# Nanobody design against the RimO N-terminal domain

Target, the MTTase N-terminal domain of ribosomal protein uS12 methylthiotransferase RimO from Chlamydia abortus: NKIHFISLGCSRNLVDSEVMLGILLKAGYEATELLREADYLILNTCGFLKAARDESTDYLQRIINEKKETAKIILTGCMVSKHKEELKPWLPYVHYVLGSGDVEHILSAIESKES

Starting nanobody (VHH): EVQLVESGGGVVQPGGSLRLSCAASGFDEDDLNVYWYRQAAGIERELIASIPYKDITIYVDSVKGRFTISRDNSENTMYLQMNSLRAEDTGLYYCAKIIDFGPPGRGGRPSVDYVWGQGTLVTVSS

The two are predicted to dock like this:
Amino acid sequence: NKIHFISLGCSRNLVDSEVMLGILLKAGYEATELLREADYLILNTCGFLKAARDESTDYLQRIINEKKETAKIILTGCMVSKHKEELKPWLPYVHYVLGSGDVEHILSAIESKES
Amino acid sequence: EVQLVESGGGVVQPGGSLRLSCAASGFDEDDLNVYWYRQAAGIERELIASIPYKDITIYVDSVKGRFTISRDNSENTMYLQMNSLRAEDTGLYYCAKIIDFGPPGRGGRPSVDYVWGQGTLVTVSS
Repeated sequence: NKIHFISLGCSRNLVDSEVMLGILLKAGYEATELLREADYLILNTCGFLKAARDESTDYLQRIINEKKETAKIILTGCMVSKHKEELKPWLPYVHYVLGSGDVEHILSAIESKES
Repeated sequence: EVQLVESGGGVVQPGGSLRLSCAASGFDEDDLNVYWYRQAAGIERELIASIPYKDITIYVDSVKGRFTISRDNSENTMYLQMNSLRAEDTGLYYCAKIIDFGPPGRGGRPSVDYVWGQGTLVTVSS
């Protein structure tokens, strides 16, 4: 199970991404630098400014088009928490969401059964 | 209220073409995010094409290059042009629009509520 992180925006998002990565590596997941190899793509969104939100949705489009068909997309970060309406049209393509205050739960989010 | 009506389905030979239409009403013109799904017998509905933002189009691999989604904002109508049809494309085709969604819970899949059309049947028979 390979994971690829995309951390957008400020240094706070980078710290959160490092926490989530540490949790997943300890659980036996393998990091990859190649988007097309990943089984899980974690996009840590930024919602601070409109331009950052646009960057987040632009990256999401890229992920949807370039990922392995079986790969799952996880959205997290403050855009998930504070700007949900801008994410609405993309939600049919997203497999898991995790609020910015819940990064320590990344493992259970990925391993939960979806219905 | 939002209403969606599909049309254009029919019987066609392999290699043939069909153009499906989805007429939409009861929505804000700035909210034309419409999704095409299909459902073969005994299988869950599959999202196959959409225009989620502006002029961005997204397709699943099985239809990419053969199907084209488009819209005509002046007529509030979305289209799915289907070329090079195959037997496995047989199914009931629906257009859908998101009317509501739940916020993310802890580690869960986002809840999305759709309005669906009645569907239009496409049969590709040899």

The site ran from the target's helical Lys84–Tyr93 stretch to its Tyr96–Leu98 strand and nearby loops. Binder CDR1 and CDR2 lay around target Pro89–Tyr93, while CDR3 reached the strand. Numbering is sequential along each chain.

All structures and binding effects were predicted computationally, not measured. Below, changed residues belong to the binder and their contact partners to the target.

## S50V/Y114I

Ser50 in CDR2 hydrogen-bonded to target Tyr93, and Tyr114 in CDR3 grazed Pro92. The design was a far poorer predicted binder than the start, which remained the working design. It could not be placed reliably on the target, so the loss of the serine hydroxyl is only a possible cause.

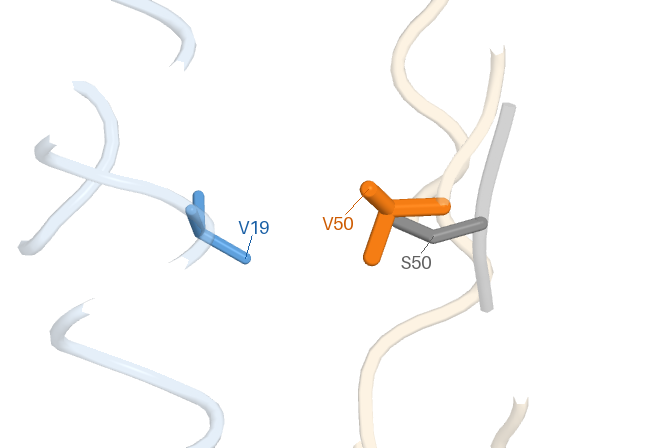
S50V near target Val19, with the old binder overlaid on the new pose (old side chain gray, new orange, target blue). Here and below, any dashes link polar atoms that lie close in one sampled model; the discussion ignores those that don't recur across predictions.

## I98V/P110L

In CDR3, Ile98 touched target Lys88 and Pro92, and Pro110 touched Leu91 and Val97. Predicted binding was essentially unchanged, and neither change was kept. Both replacements held those contacts, which may explain the tolerance. Leu110 also reached Val94 and made a backbone hydrogen bond with His95.

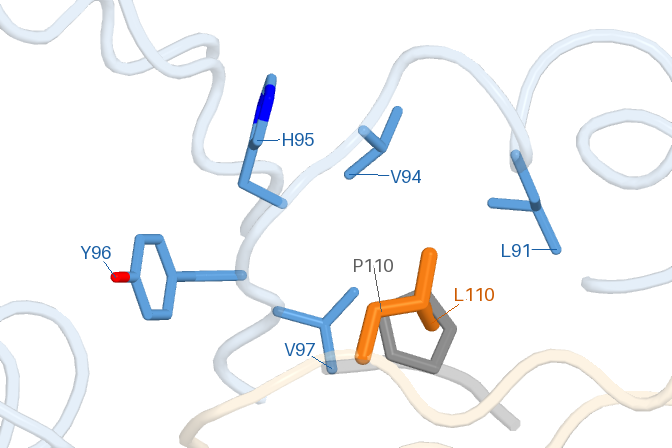
P110L with target Leu91 and Val94–Val97.

## I98G/F101Q

Ile98 rested on target Lys88 and Pro92, and Phe101, also in CDR3, on Lys84, Glu85, Lys88 and Leu91. This design badly underperformed in silico and was dropped. No dependable binding mode emerged, plausibly because two hydrophobic side chains were removed at once.

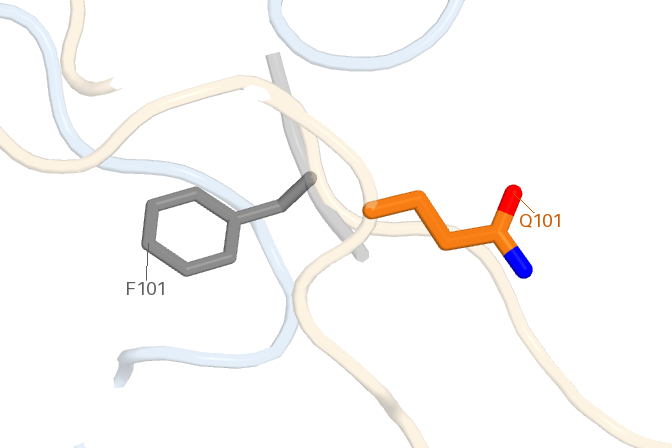
F101Q, with the old binder overlaid on the new pose.

## P104D/R109E

CDR3's Pro104 lay against target Lys84 and Val97, and Arg109 against Glu114. The design performed about as well in silico as the start, which was retained. Both acids made only marginal contact. New salt bridges from binder Glu29 and Arg106 to target Lys88 and Glu114, respectively, may have compensated.

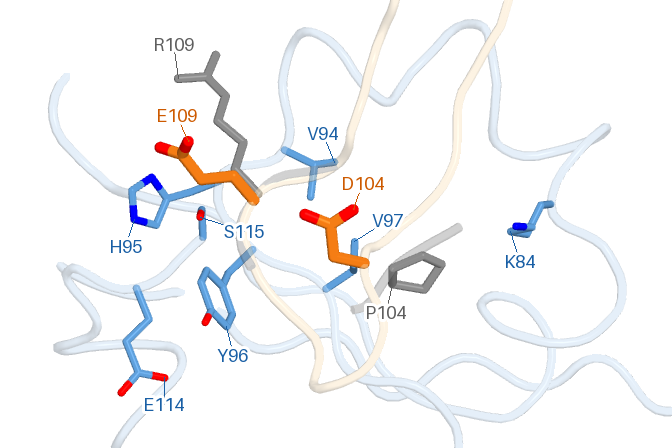
P104D/R109E with target Lys84, His95, Tyr96, Val97 and Glu114.

## P52I/I58L

In CDR2, Pro52 met target Pro89 and Trp90, while Ile58 met Ile64 and Tyr93. The result was a better predicted binder and became the working design. Ile52 kept the proline's partners, and Leu58 added Trp90. Binder Tyr53 gained hydrogen bonds to target Trp90 and the Glu86 backbone, suggesting that the pair fitted CDR2 more closely around the tryptophan.

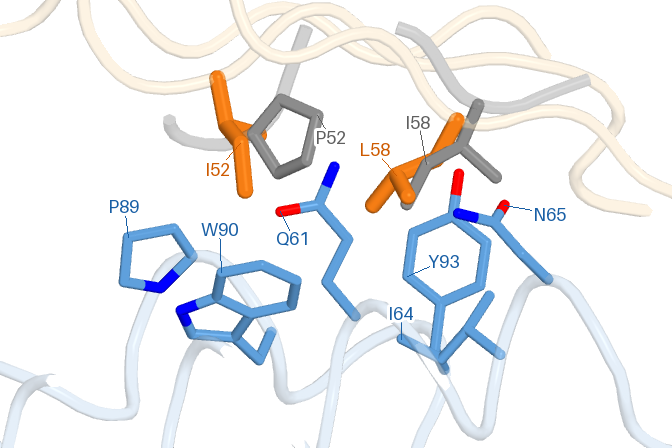
P52I/I58L with target Ile64, Pro89, Trp90 and Tyr93.

## I98V/R109E

Ile98 contacted target Lys88 and Pro92, and Arg109 now lay against Tyr96 and Ser115. Together the changes were expected to hurt binding and were discarded. Val98 kept its partners and Glu109 hydrogen-bonded to Ser115, but binder Pro110 and Val112 both lost target Leu91. That lost hydrophobic packing may have outweighed the polar gains.

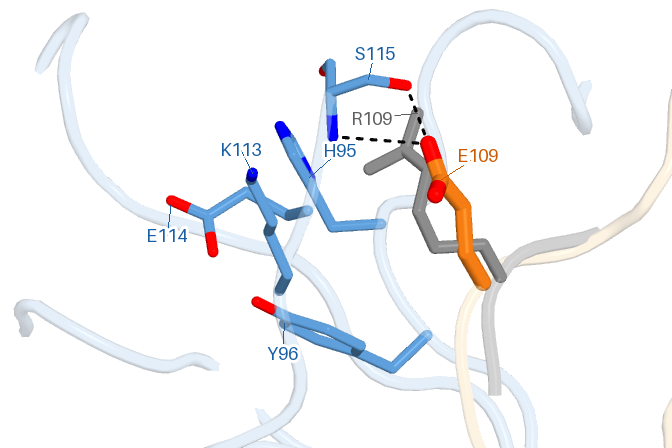
R109E with target Tyr96, Glu114 and Ser115.

## F101W/R109E

Phe101 sat among target Lys84, Glu85, Lys88 and Leu91, with Arg109 at Tyr96 and Ser115. This pair outperformed the working design in silico and was carried forward. Trp101 additionally reached Val80, Leu87 and Val97 and hydrogen-bonded with Lys84, whereas Glu109 touched only Tyr96. The larger ring probably filled this hydrophobic patch better, although it was not tested alone.

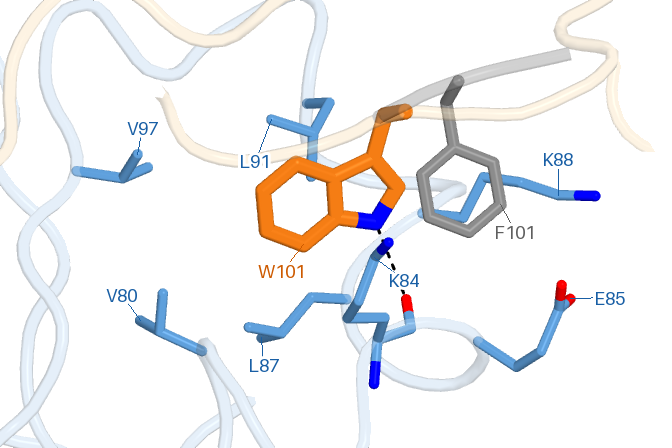
F101W with target Val80, Lys84, Leu87, Lys88, Leu91 and Val97.

## R106Y/E109I

In CDR3, Arg106 touched target His105 and Glu109 touched Tyr96. The changes were expected to help, and both entered the working design. Tyr106 stayed on His105, while Ile109 spanned Tyr96, Ser112, Lys113 and Glu114. An uncharged side chain may suit a spot between an aromatic ring and an acid, but either change could have been responsible.

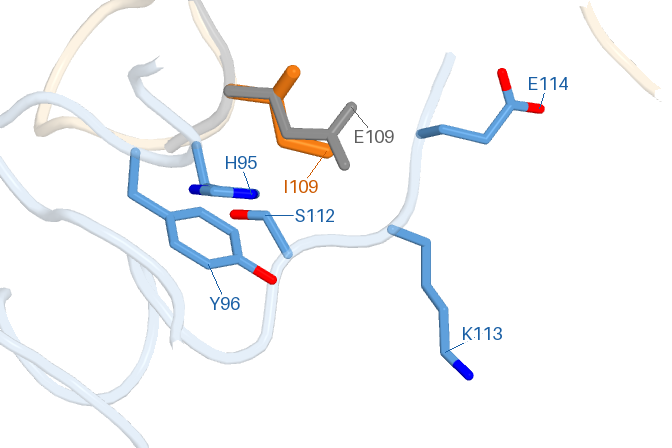
E109I with target Tyr96 and Ser112–Glu114.

## Y35D/G108V

Tyr35 in CDR1 covered target Pro89 and Pro92 and hydrogen-bonded to the Pro89 backbone. Gly108 in CDR3 paired its backbone with Val97. A much poorer predicted binder resulted and was set aside. Val108 preserved the pairing and added Leu98 and Ala109, but Asp35 scarcely reached Pro92. A short acid was probably a poor substitute for a ring lying over prolines.

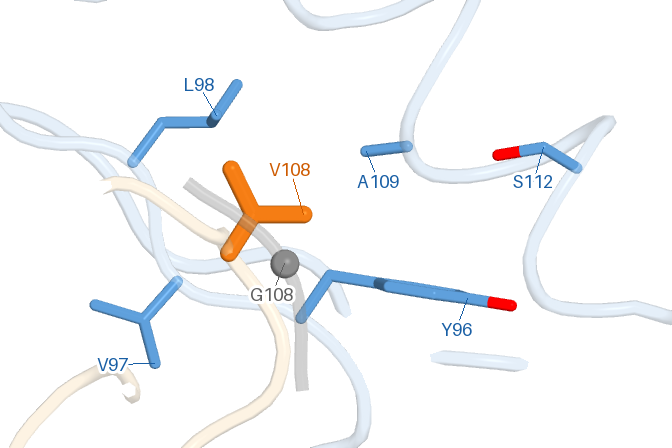
G108V with target Val97, Leu98 and Ala109.

## I56N/G107V

CDR2's Ile56 brushed target Gln61, and CDR3's Gly107 skimmed the surface around Leu98 and Asp102. The design fell far short in silico and was not kept. Asn56 contacted Gln61, and Val107 met Tyr96, Leu98 and Asp102. However, binder Leu47, Ser50 and Tyr53 lost packing along target Pro89–Tyr93, so the added bulk may have disturbed the overall fit.

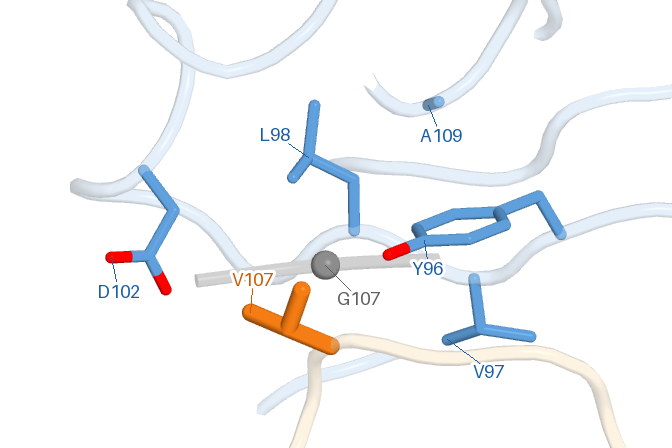
G107V with target Tyr96, Leu98 and Asp102.

## W101Q/P103D

Trp101 filled the patch around target Leu87, Leu91 and Val97, and nearby Pro103 touched Val80 and Lys84. These changes were expected to hurt greatly and were rejected. The pose shifted, leaving Gln101 and Asp103 almost out of contact. Polar side chains apparently could not replace the nonpolar packing.

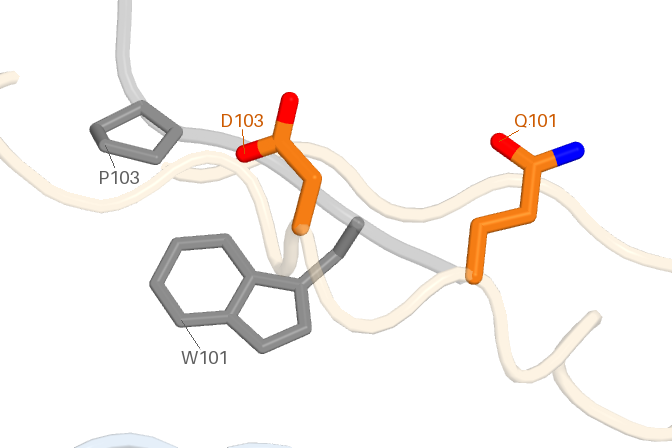
W101Q/P103D, with the old binder overlaid on the new pose.

## Y35L/G108F

Tyr35 lay over target Pro89 and Pro92, and Gly108 bonded to the Val97 backbone. The design underperformed in silico, so the working design stood. Phe108 kept that bond and spread over Leu98, Asp102, His105 and Ala109, while Leu35 retained only Pro92. As with aspartate, losing the tyrosine's hold on Pro89 was a likely cost.

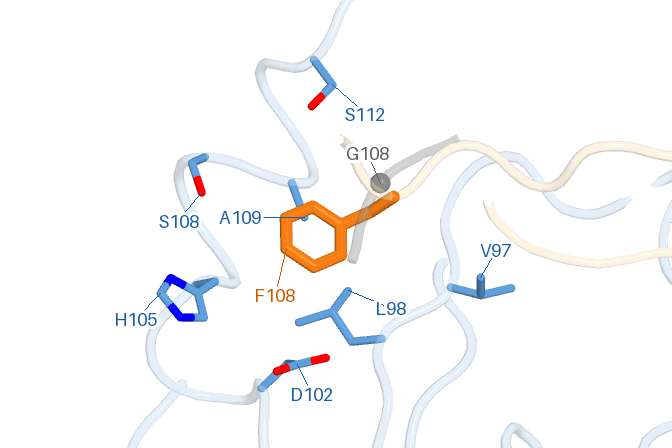
G108F with target Val97, Leu98, Asp102, His105 and Ala109.

## Y53I/P103R

Tyr53 contacted target Pro89 and hydrogen-bonded to Glu86 and Trp90, while Pro103 met Val80 and Lys84. Predicted binding stayed about level, and the pair was not adopted. Ile53 packed against Pro89 and Trp90 without those bonds. Arg103 formed a salt bridge with Asp102, perhaps offsetting the loss.

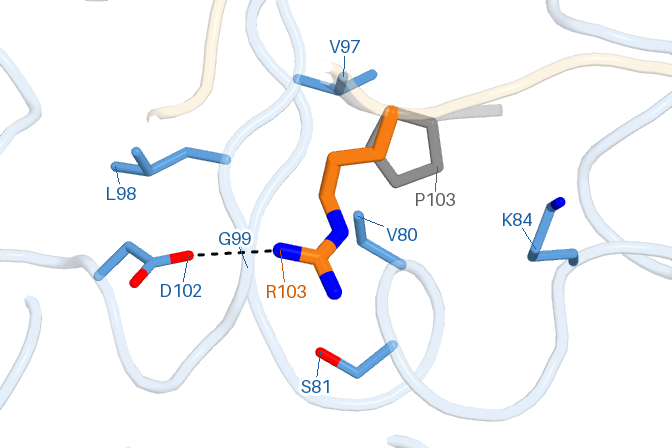
P103R with target Val80, Lys84, Val97, Gly99 and Asp102.

## N33V/G107W

Asn33 in CDR1 rested on target Pro89, and Gly107 lay loosely near Leu98. This was a far poorer predicted binder and was dropped. Trp107 made broad contact, including Tyr96, Leu98 and His105, but Val33 nearly lost Pro89 and binder Tyr53 lost target Trp90. Again, bulk at 107 may have come at the expense of the helical site.

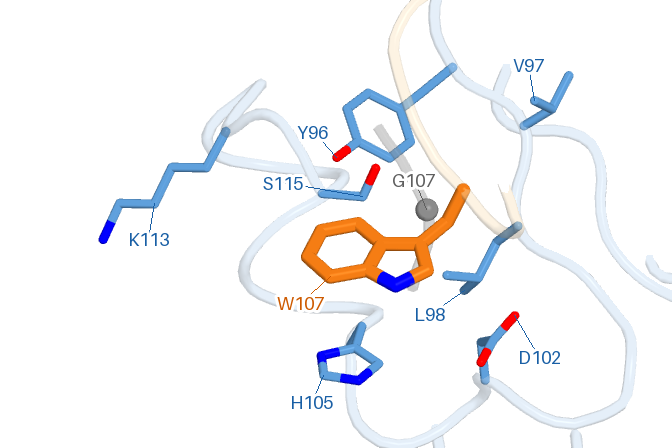
G107W with target Tyr96, Leu98, Asp102 and His105.

## W101F/I109W

Trp101 hydrogen-bonded with target Lys84 and reached Leu87 and Val97, while Ile109 touched Tyr96 and Ser112–Glu114. In silico the design underperformed by a wide margin and was discarded. Phe101 lost those tryptophan interactions, and Trp109 bonded to Ser112 but left Tyr96. Both an underfilled patch and the missing Tyr96 contact could have contributed.

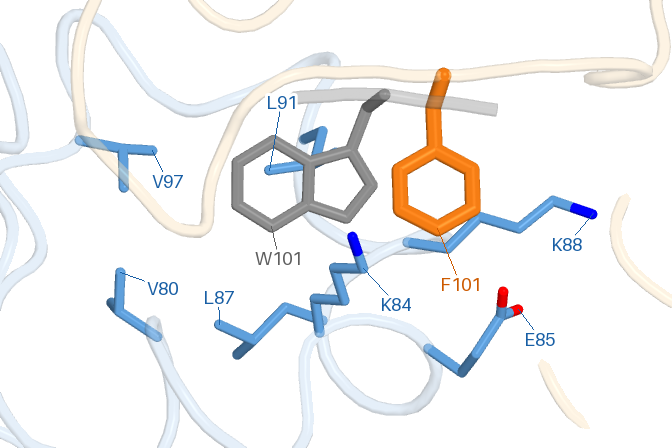
W101F with target Lys84, Leu87, Lys88, Leu91 and Val97.

## I109Q/V112W

Ile109 lay between target Tyr96 and Ser112–Glu114, and CDR3's Val112 touched Leu91. The pair was expected to hurt binding severely and was not kept. Gln109 added hydrogen bonds and Trp112 added Pro92, yet binder Leu47, Ser50 and Leu58 lost packing with target Pro92, Tyr93 and Trp90. The large ring may have pushed that face away.

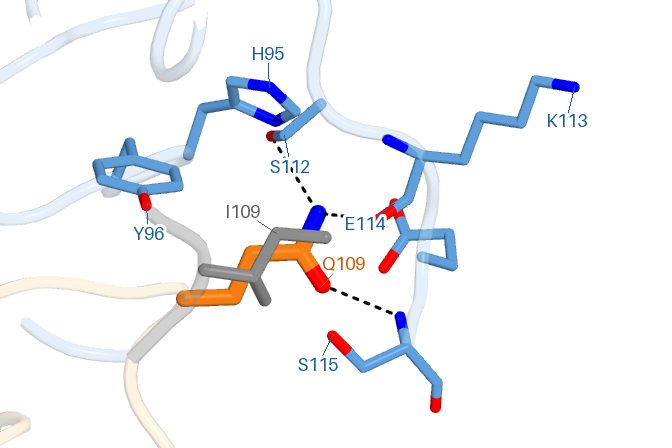
I109Q with target Tyr96 and Ser112–Ser115.

## Final design and what the target favors

The best design combined P52I/I58L/F101W/R106Y/R109I and was a far better predicted binder than the start, with a confidently modelled interface.

Final sequence: EVQLVESGGGVVQPGGSLRLSCAASGFDEDDLNVYWYRQAAGIERELIASIIYKDITLYVDSVKGRFTISRDNSENTMYLQMNSLRAEDTGLYYCAKIIDWGPPGYGGIPSVDYVWGQGTLVTVSS

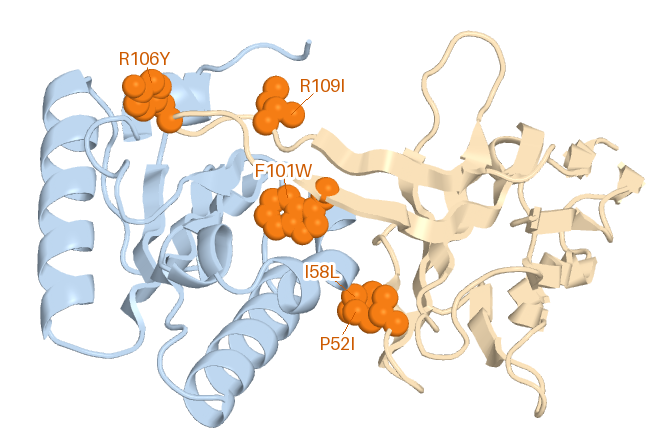
The final complex, with the target pale blue, the binder pale orange and changed side chains as orange spheres.

Because changes came in pairs, preferences at single positions are inferences. The predictions favor close coverage of target Pro89–Tyr93, using binder Tyr35 and Ser50 for hydrogen bonds and aliphatic Ile52 and Leu58 for packing. In CDR3 they favor tryptophan at 101, against target Leu87, Leu91 and Val97, along with Tyr106 at target His105 and a medium-sized hydrophobic residue at 109 beside target Tyr96.

They disfavor polar replacements at binder position 101, loss of Tyr35, and added bulk at Gly107, Gly108 or Val112. Extra local contacts did not improve predicted binding when the hold on the target's helical stretch loosened.